# Mutating a minibinder against a DUF4280 protein

The target was the DUF4280 domain-containing protein from Planctomycetes bacterium Pan216.

Target sequence: MGKPIVVEGAKCACNQEEKSTQKPLKVTSQNVETINDKTVATIMDCIPIANVPSFGTCKILTLQANGAKIPCVPVAAGTWSKGSKMYAINGQPALLESDKLRCAIGGTITVKMNPDNKNVVSD

Starting binder: SEKKLYEKMKRELEKVKDKSPVMKILSNALIKSVKNVKDKKFKIRYMKETFRTVMGQEGKKVDLD

Computed backbone of the complex, before any changes:
């Protein structure tokens, strides 16, 4: 069963954020292929700040700081997991809504909204 | 080479990792996470950008080059 391809305008969240928010995923891995005039994200869109936002207060870092509230520092533990098996751009699998990004601190980042593409899917 | 850049990154992180518990966790996380990046060209970009982000948490503007 196919999953929607993630495009610019998508929002993601970290499961270790103290008060869950949804913040934009920025797409920089390629700039030629679009769906609905929005640039297609790939599994390489995992660089802190350039792609993955700083979420709010991180529960893990806050615990390690003895309760002092520390904001997210989104150090990815590699690229997004999987990506499309059928659709790659310059050898980079397109990102699917079902893909996850592990944070090296211990959290999991997921795509929560992808409003500019609900119809174009891939495996 | 990405191996030389990785060793430089590790040396720079060793200088700051004991400045706070947060910096220790971030430094160790970065060192470990680079090993999970297999594509050599992307690994270089990943190290440079992620290092800048981690060092920014300490208030430093240091680039690997």
């Amino acid at each position: 069963m196919g999953k929607p391809i993630v495009v610019e305008g998508a929002k993601c969240a970290c499961n270790q954020e103290e008060k869950s928010t949804q913040k934009p995923l920025k797409v920089t891995s390629q700039n030629v292929e679009t769906i609905n005039d929005k640039t297609v994200a790939t599994i390489m869109d995992c660089i802190p700040i350039a792609n993955v936002p700083s979420f709010g207060t991180c529960k893990i870092l806050t615990l390690q700081a003895n309760g002092a509230k520390i904001p997210c520092v989104p150090v990815a533990a590699g690229t997004w997991s999987k990506g499309s098996k059928m659709y790659a751009i310059n050898g980079q699998p397109a990102l699917l809504e079902s893909d996850k990004l592990r944070c090296a601190i211990g959290g999991t980042i997921t795509v929560k909204m992808n409003p500019d593409n609900k119809n174009v899917v891939s495996d | 080479s990405e191996k030389k850049l990785y060793e430089k990154m590790k040396r720079e992180l060793e200088k700051v990792k004991d400045k706070s518990p947060v910096m220790k966790i971030l430094s160790n996380a970065l060192i470990k996470s680079v090993k999970n990046v297999k594509d050599k060209k992307f690994k270089i970009r990943y190290m440079k950008e992620t290092f800048r982000t981690v060092m920014g948490q300490e208030g430093k503007k240091v680039d690997l080059d």

Every structure and binding effect below was computed, and none was measured.

## 1. S33→N, N36→P, V37→K

The binder mutations S33→N, N36→P and V37→K were predicted to weaken binding relative to the starting baseline. Position 33 still lay against target A77, but 36 and 37 lost their faint contacts around target G78. Proline may also have disturbed the end of helix 2.

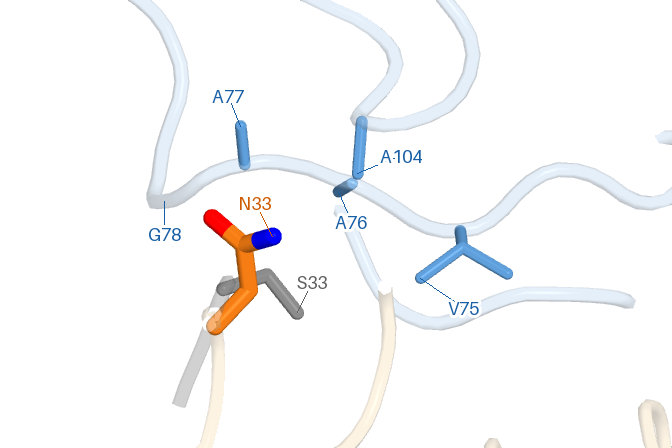
S33→N near target A76, A77 and G78, with the old side chain gray, the new one orange and target residues blue. The close-ups each come from a single predicted structure, whose polar contacts are dashed; only those that persist from model to model count as bonds in the text.

## 2. V22→L, Q57→K

V22→L with Q57→K underperformed in silico. Both positions kept their target partners, I70 and V73 respectively, but binder L26 slipped off target I105 and binder Y46 stopped packing against target A76. The cost may therefore have been indirect.

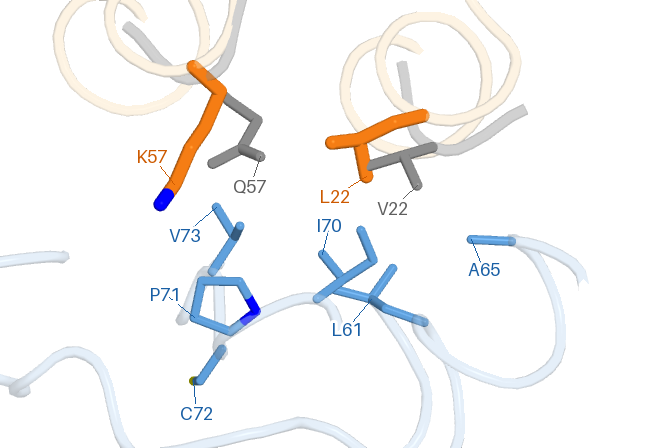
V22→L and Q57→K beside target L61, I70 and V73.

## 3. N36→H, T50→A, V54→L

The calculation strongly disfavored N36→H, T50→A and V54→L. In helix 3, the smaller A50 kept target P48 but lost V75, and L54 gave up a light touch on that same valine. Binder H36 stayed marginal. Poorer coverage of target V75 was a plausible cause.

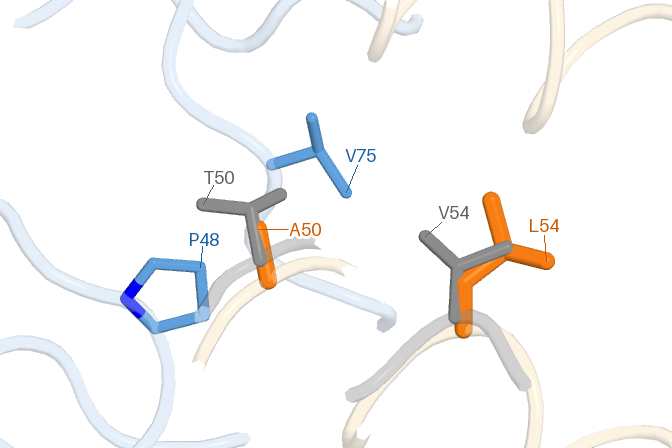
T50→A and V54→L with target P48 and V75.

## 4. L30→Y, N36→D, E49→K

Combining L30→Y, N36→D and E49→K was expected to hurt. Binder Y30 still only grazed target V75, D36 settled against target A77, and K49 kept target I47. Binder Y46 lost its packing against target A76, but the contacts gave no clear explanation.

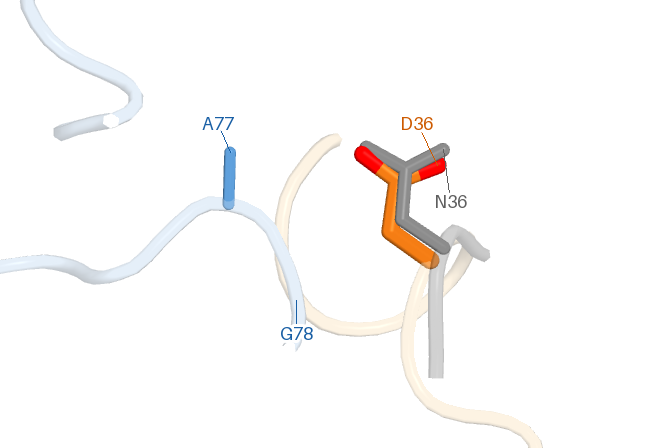
N36→D next to target A77 and G78.

## 5. I25→L, V37→I, T53→V

I25→L, V37→I and T53→V were predicted to strengthen binding, and this mutant became the baseline. Binder L25 retained target Q64 and I105, position 53 moved from target P48 to I49, and I37 made no lasting contact.

Elsewhere, binder V22 traded target I70 for Q64 and A65, and S33 gained a hydrogen bond to the target backbone at A76. These modest changes in shape may have seated helix 2 better, though none was tested alone.

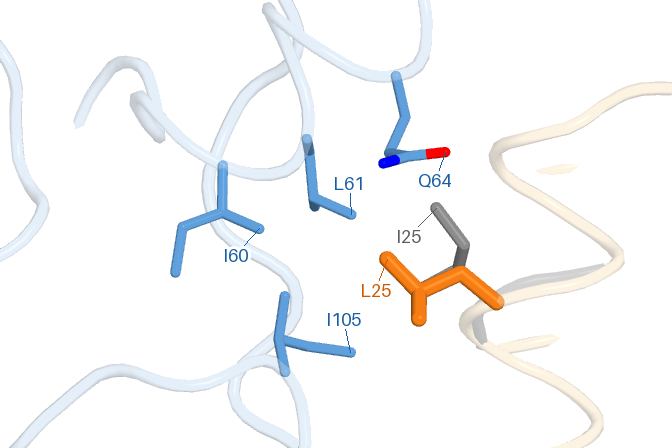
I25→L among target L61, Q64 and I105.

## 6. L26→Y, N36→V, D39→V

The mutant carrying L26→Y, N36→V and D39→V outperformed the baseline in silico and replaced it. In helix 2, Y26 kept target V73 and I105 and also reached V75, suggesting that a broad ring suited this nonpolar patch. Binder V36 rested against target G78, while loop residue V39 brushed target N90 and Q92.

The binder shifted, leaving target Q64 and A65. Its A29 met target A77, and its S33 added a hydrogen bond to target G78, whose lack of a side chain leaves the backbone accessible.

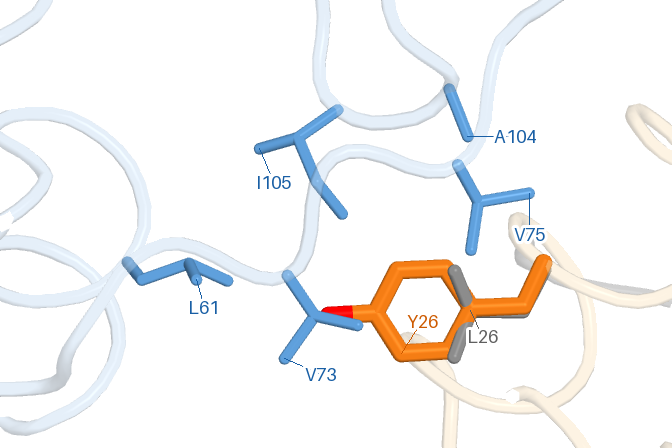
L26→Y with target V73, V75 and I105, the old binder overlaid on the new pose.

## 7. Y26→L, V36→I, V54→T

Y26→L, V36→I and V54→T were predicted to be highly deleterious. Binder L26 no longer reached target V75, and the more polar T54 only skimmed it. Although I36 contacted target A77 and G78, the binder moved and its S33 lost the bond to G78. A looser hold on target V75 probably contributed.

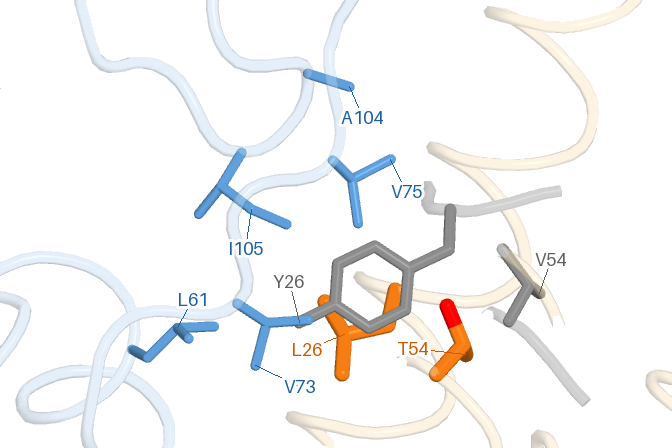
Y26→L and V54→T around target V73, V75 and I105.

## 8. V22→I, Y26→N, R45→K

Together, V22→I, Y26→N and R45→K were expected to hurt badly. The mutant could not be placed reliably, so its contacts were unknown. In the baseline, V22 had met target L61 and R45 target I47. Small, polar asparagine seemed a poor substitute for the ring spanning target V73, V75 and I105.

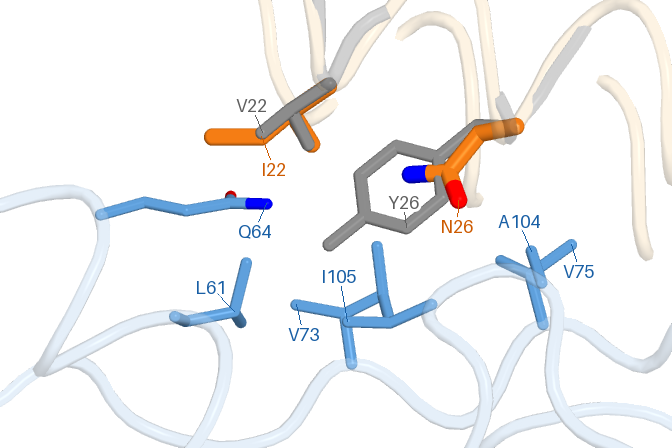
Y26→N and V22→I overlaid on the earlier pose, near target L61, V73 and I105.

## 9. V22→H, L30→F, V54→W

V22→H, L30→F and V54→W were heavily disfavored by the calculation, and no trustworthy complex emerged. The two binder valines had fitted against target L61 and V75, with L30 just reaching target A76. Three bulky rings may have been more than this face could accommodate.

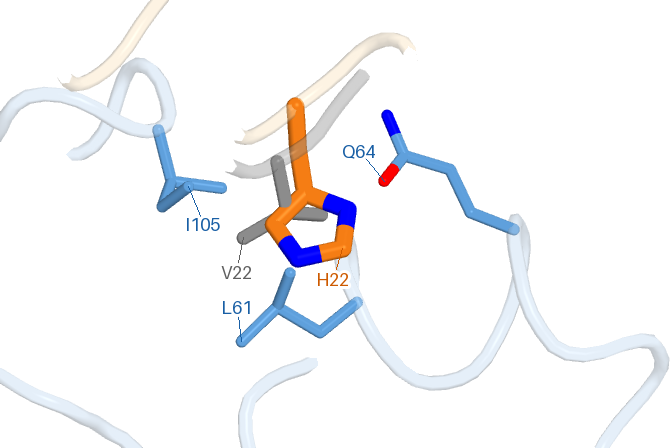
V22→H superimposed on the earlier pose beside target L61, Q64 and I105.

## 10. Y26→L, F42→N, V54→F

Y26→L, F42→N and V54→F were predicted to weaken binding sharply. The binder shifted, and neither L26 nor F54 held target V75. In helix 3, N42 kept target M44 but lost S29 and Q92, which phenylalanine had reached. Thinner packing at two separate patches likely added up.

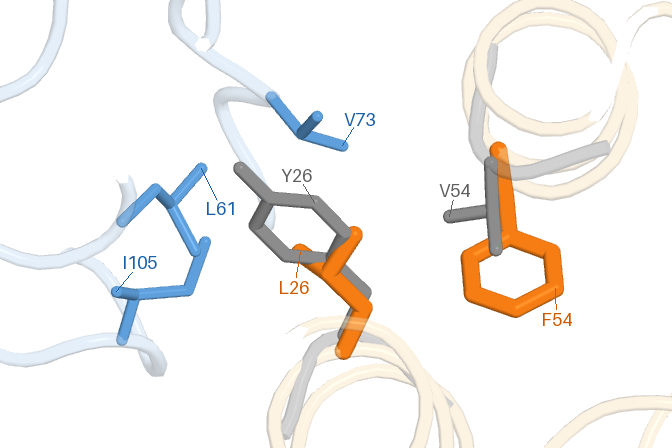
Y26→L and V54→F with target L61, V73 and I105, the old binder overlaid on the new pose.

## 11. K43→R, E58→A

K43→R with E58→A was predicted to be neutral, and the baseline stayed. Neither helix 3 position engaged the target steadily before or after, which probably explained the tolerance.

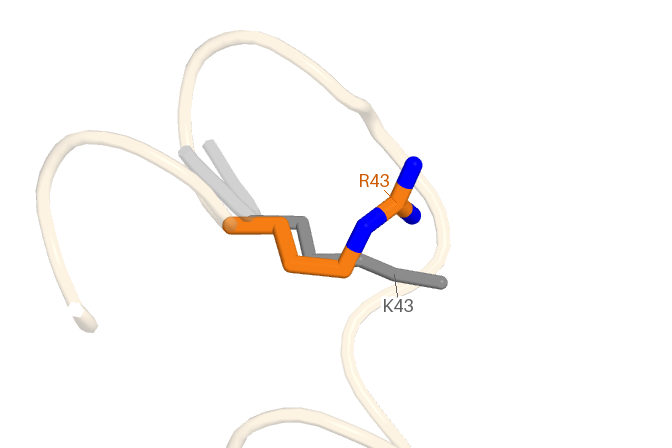
K43→R, with no target residue near enough to draw.

## 12. N28→D, Q57→I

N28→D plus Q57→I underperformed by a wide margin in silico. Position 28 remained off the interface, and 57 still met target V73. Packing was lost at target S29, A77 and G78, while binder Y46 and T50 gained contacts. The new charge might have perturbed helix 2, but the contacts did not explain so large a drop.

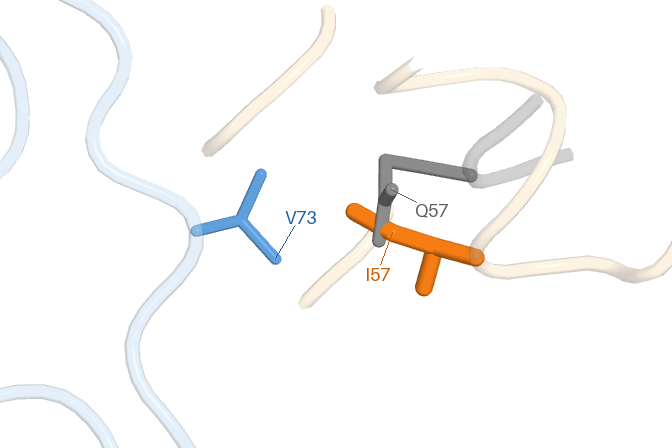
Q57→I beside target V73.

## 13. Y26→L, A29→P, F42→A

Y26→L, A29→P and F42→A were predicted to be severely deleterious, leaving no dependable pose. Binder A29 had sat against target A77 and A104, and proline, lacking a backbone NH, could have distorted helix 2 there. Two aromatic contact residues were removed as well, so the blame could not be divided.

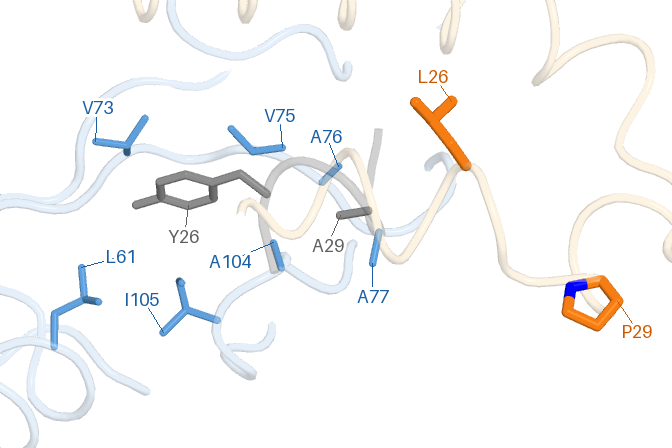
Y26→L and A29→P placed on the earlier pose, near target V75, A77 and A104.

## 14. F42→Y, Q57→I

The calculation favored F42→Y with Q57→I, and both entered the baseline. Binder Y42 kept target S29, M44 and Q92, added N90, and hydrogen-bonded to the S29 backbone. Binder I57 lay against target V73, as glutamine had.

Tyrosine offered the likelier explanation, since it preserved the ring while adding a hydroxyl. Q57→I had also appeared in the disfavored mutant 12, so its own contribution remained uncertain.

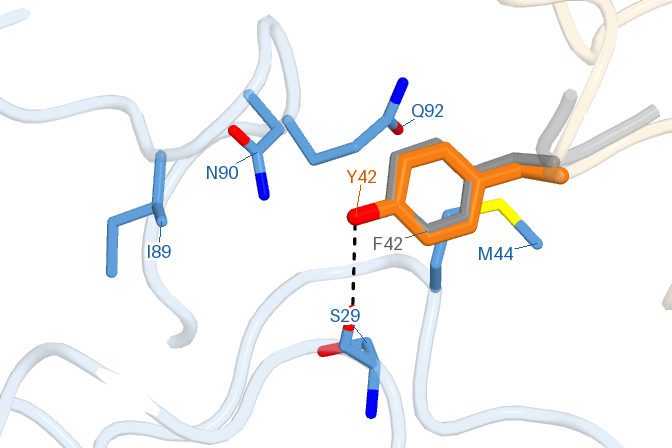
F42→Y among target S29, M44, N90 and Q92.

## 15. Y26→K, V39→A, R45→M

Y26→K, V39→A and R45→M were expected to hurt greatly, and the mutant's placement was unresolved. Lysine presumably suited target V73, V75, A104 and I105 poorly, all being nonpolar. Methionine also lacked the side-chain donors of binder R45, which had bonded to the target T28 backbone. Binder V39 had been peripheral.

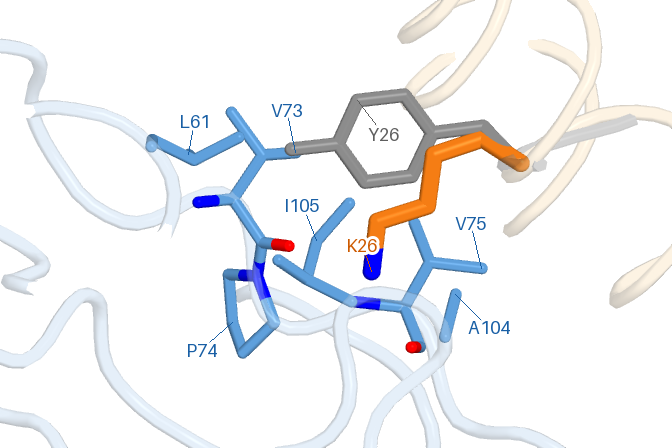
Y26→K overlaid on the earlier pose, with target V73, V75, A104 and I105.

## 16. L25→W, Y26→I, R45→L

L25→W, Y26→I and R45→L underperformed drastically in silico, again without a reliable pose. All three replacements were hydrophobic, so greasiness alone seemed insufficient. Binder I26 may have covered less than the ring, W25 may have crowded target I105, and the L45 side chain could not bond to target T28.

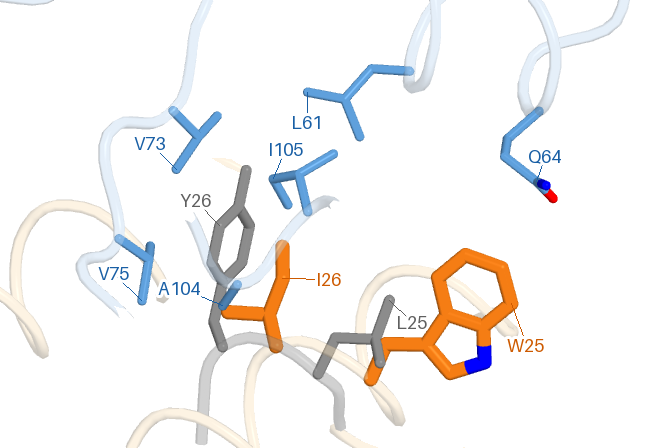
Y26→I and L25→W near target L61, V73 and I105.

## 17. L25→Q, V39→L, I57→L

L25→Q, V39→L and I57→L were predicted to weaken binding substantially. Binder Q25 lost target I105, L57 lost target V73, and L39 no longer brushed target N90 and Q92. Binder Y42 also lost its bond to target S29, so the damage appeared to be spread across the interface.

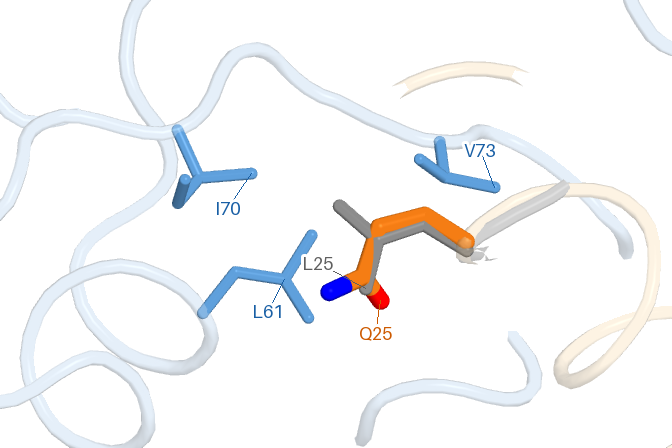
L25→Q with target L61, I70 and V73, the old binder overlaid on the new pose.

## The resulting design

Mutant 14 was the best overall, and was predicted to bind far better than the start. It carried I25→L, L26→Y, N36→V, V37→I, D39→V, F42→Y, T53→V and Q57→I.

Final binder: SEKKLYEKMKRELEKVKDKSPVMKLYSNALIKSVKVIKVKKYKIRYMKETFRVVMGIEGKKVDLD

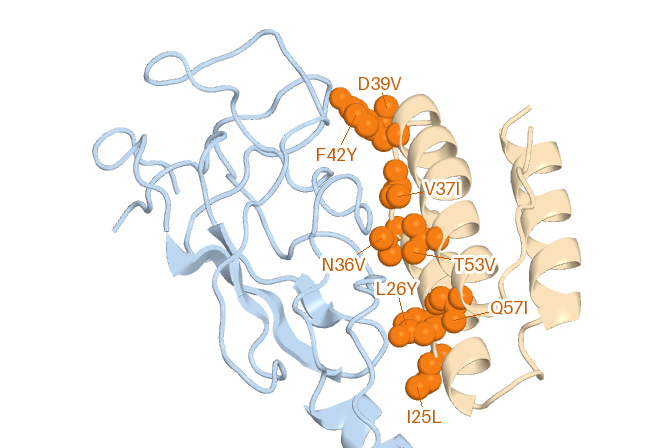
The final complex, with the target pale blue, the binder pale orange and side chains changed from the start as orange spheres.

## What this target wants

On binder helix 2, the predictions favored tyrosine at 26, spread over target V73, V75, A104 and I105, with aliphatic V22 and L25 meeting target L61 and I105. Small side chains suited the target's A76 to G78 loop: alanine at 29, valine at 36, and serine at 33 for hydrogen bonds to the backbone.

On helix 3, they favored residues that both packed and reached the target backbone, namely Y42 at target S29 and R45 at target T28. Binder Y46 covered target M44, C46 and I47, flanked by I37 and E49. Compact, branched residues completed the face, with T50 and V53 on target P48, V54 on target V75 and I57 on target V73.

The predictions disfavored mutants that replaced binder Y26, removed the ring at 42, put proline in helix 2, or made 25 or 54 much bulkier or more polar. Because every mutation came with others, these preferences were inferred from combinations. The most consistent were to keep target V75 covered and to preserve the hydrogen bonds to the target's loop backbones.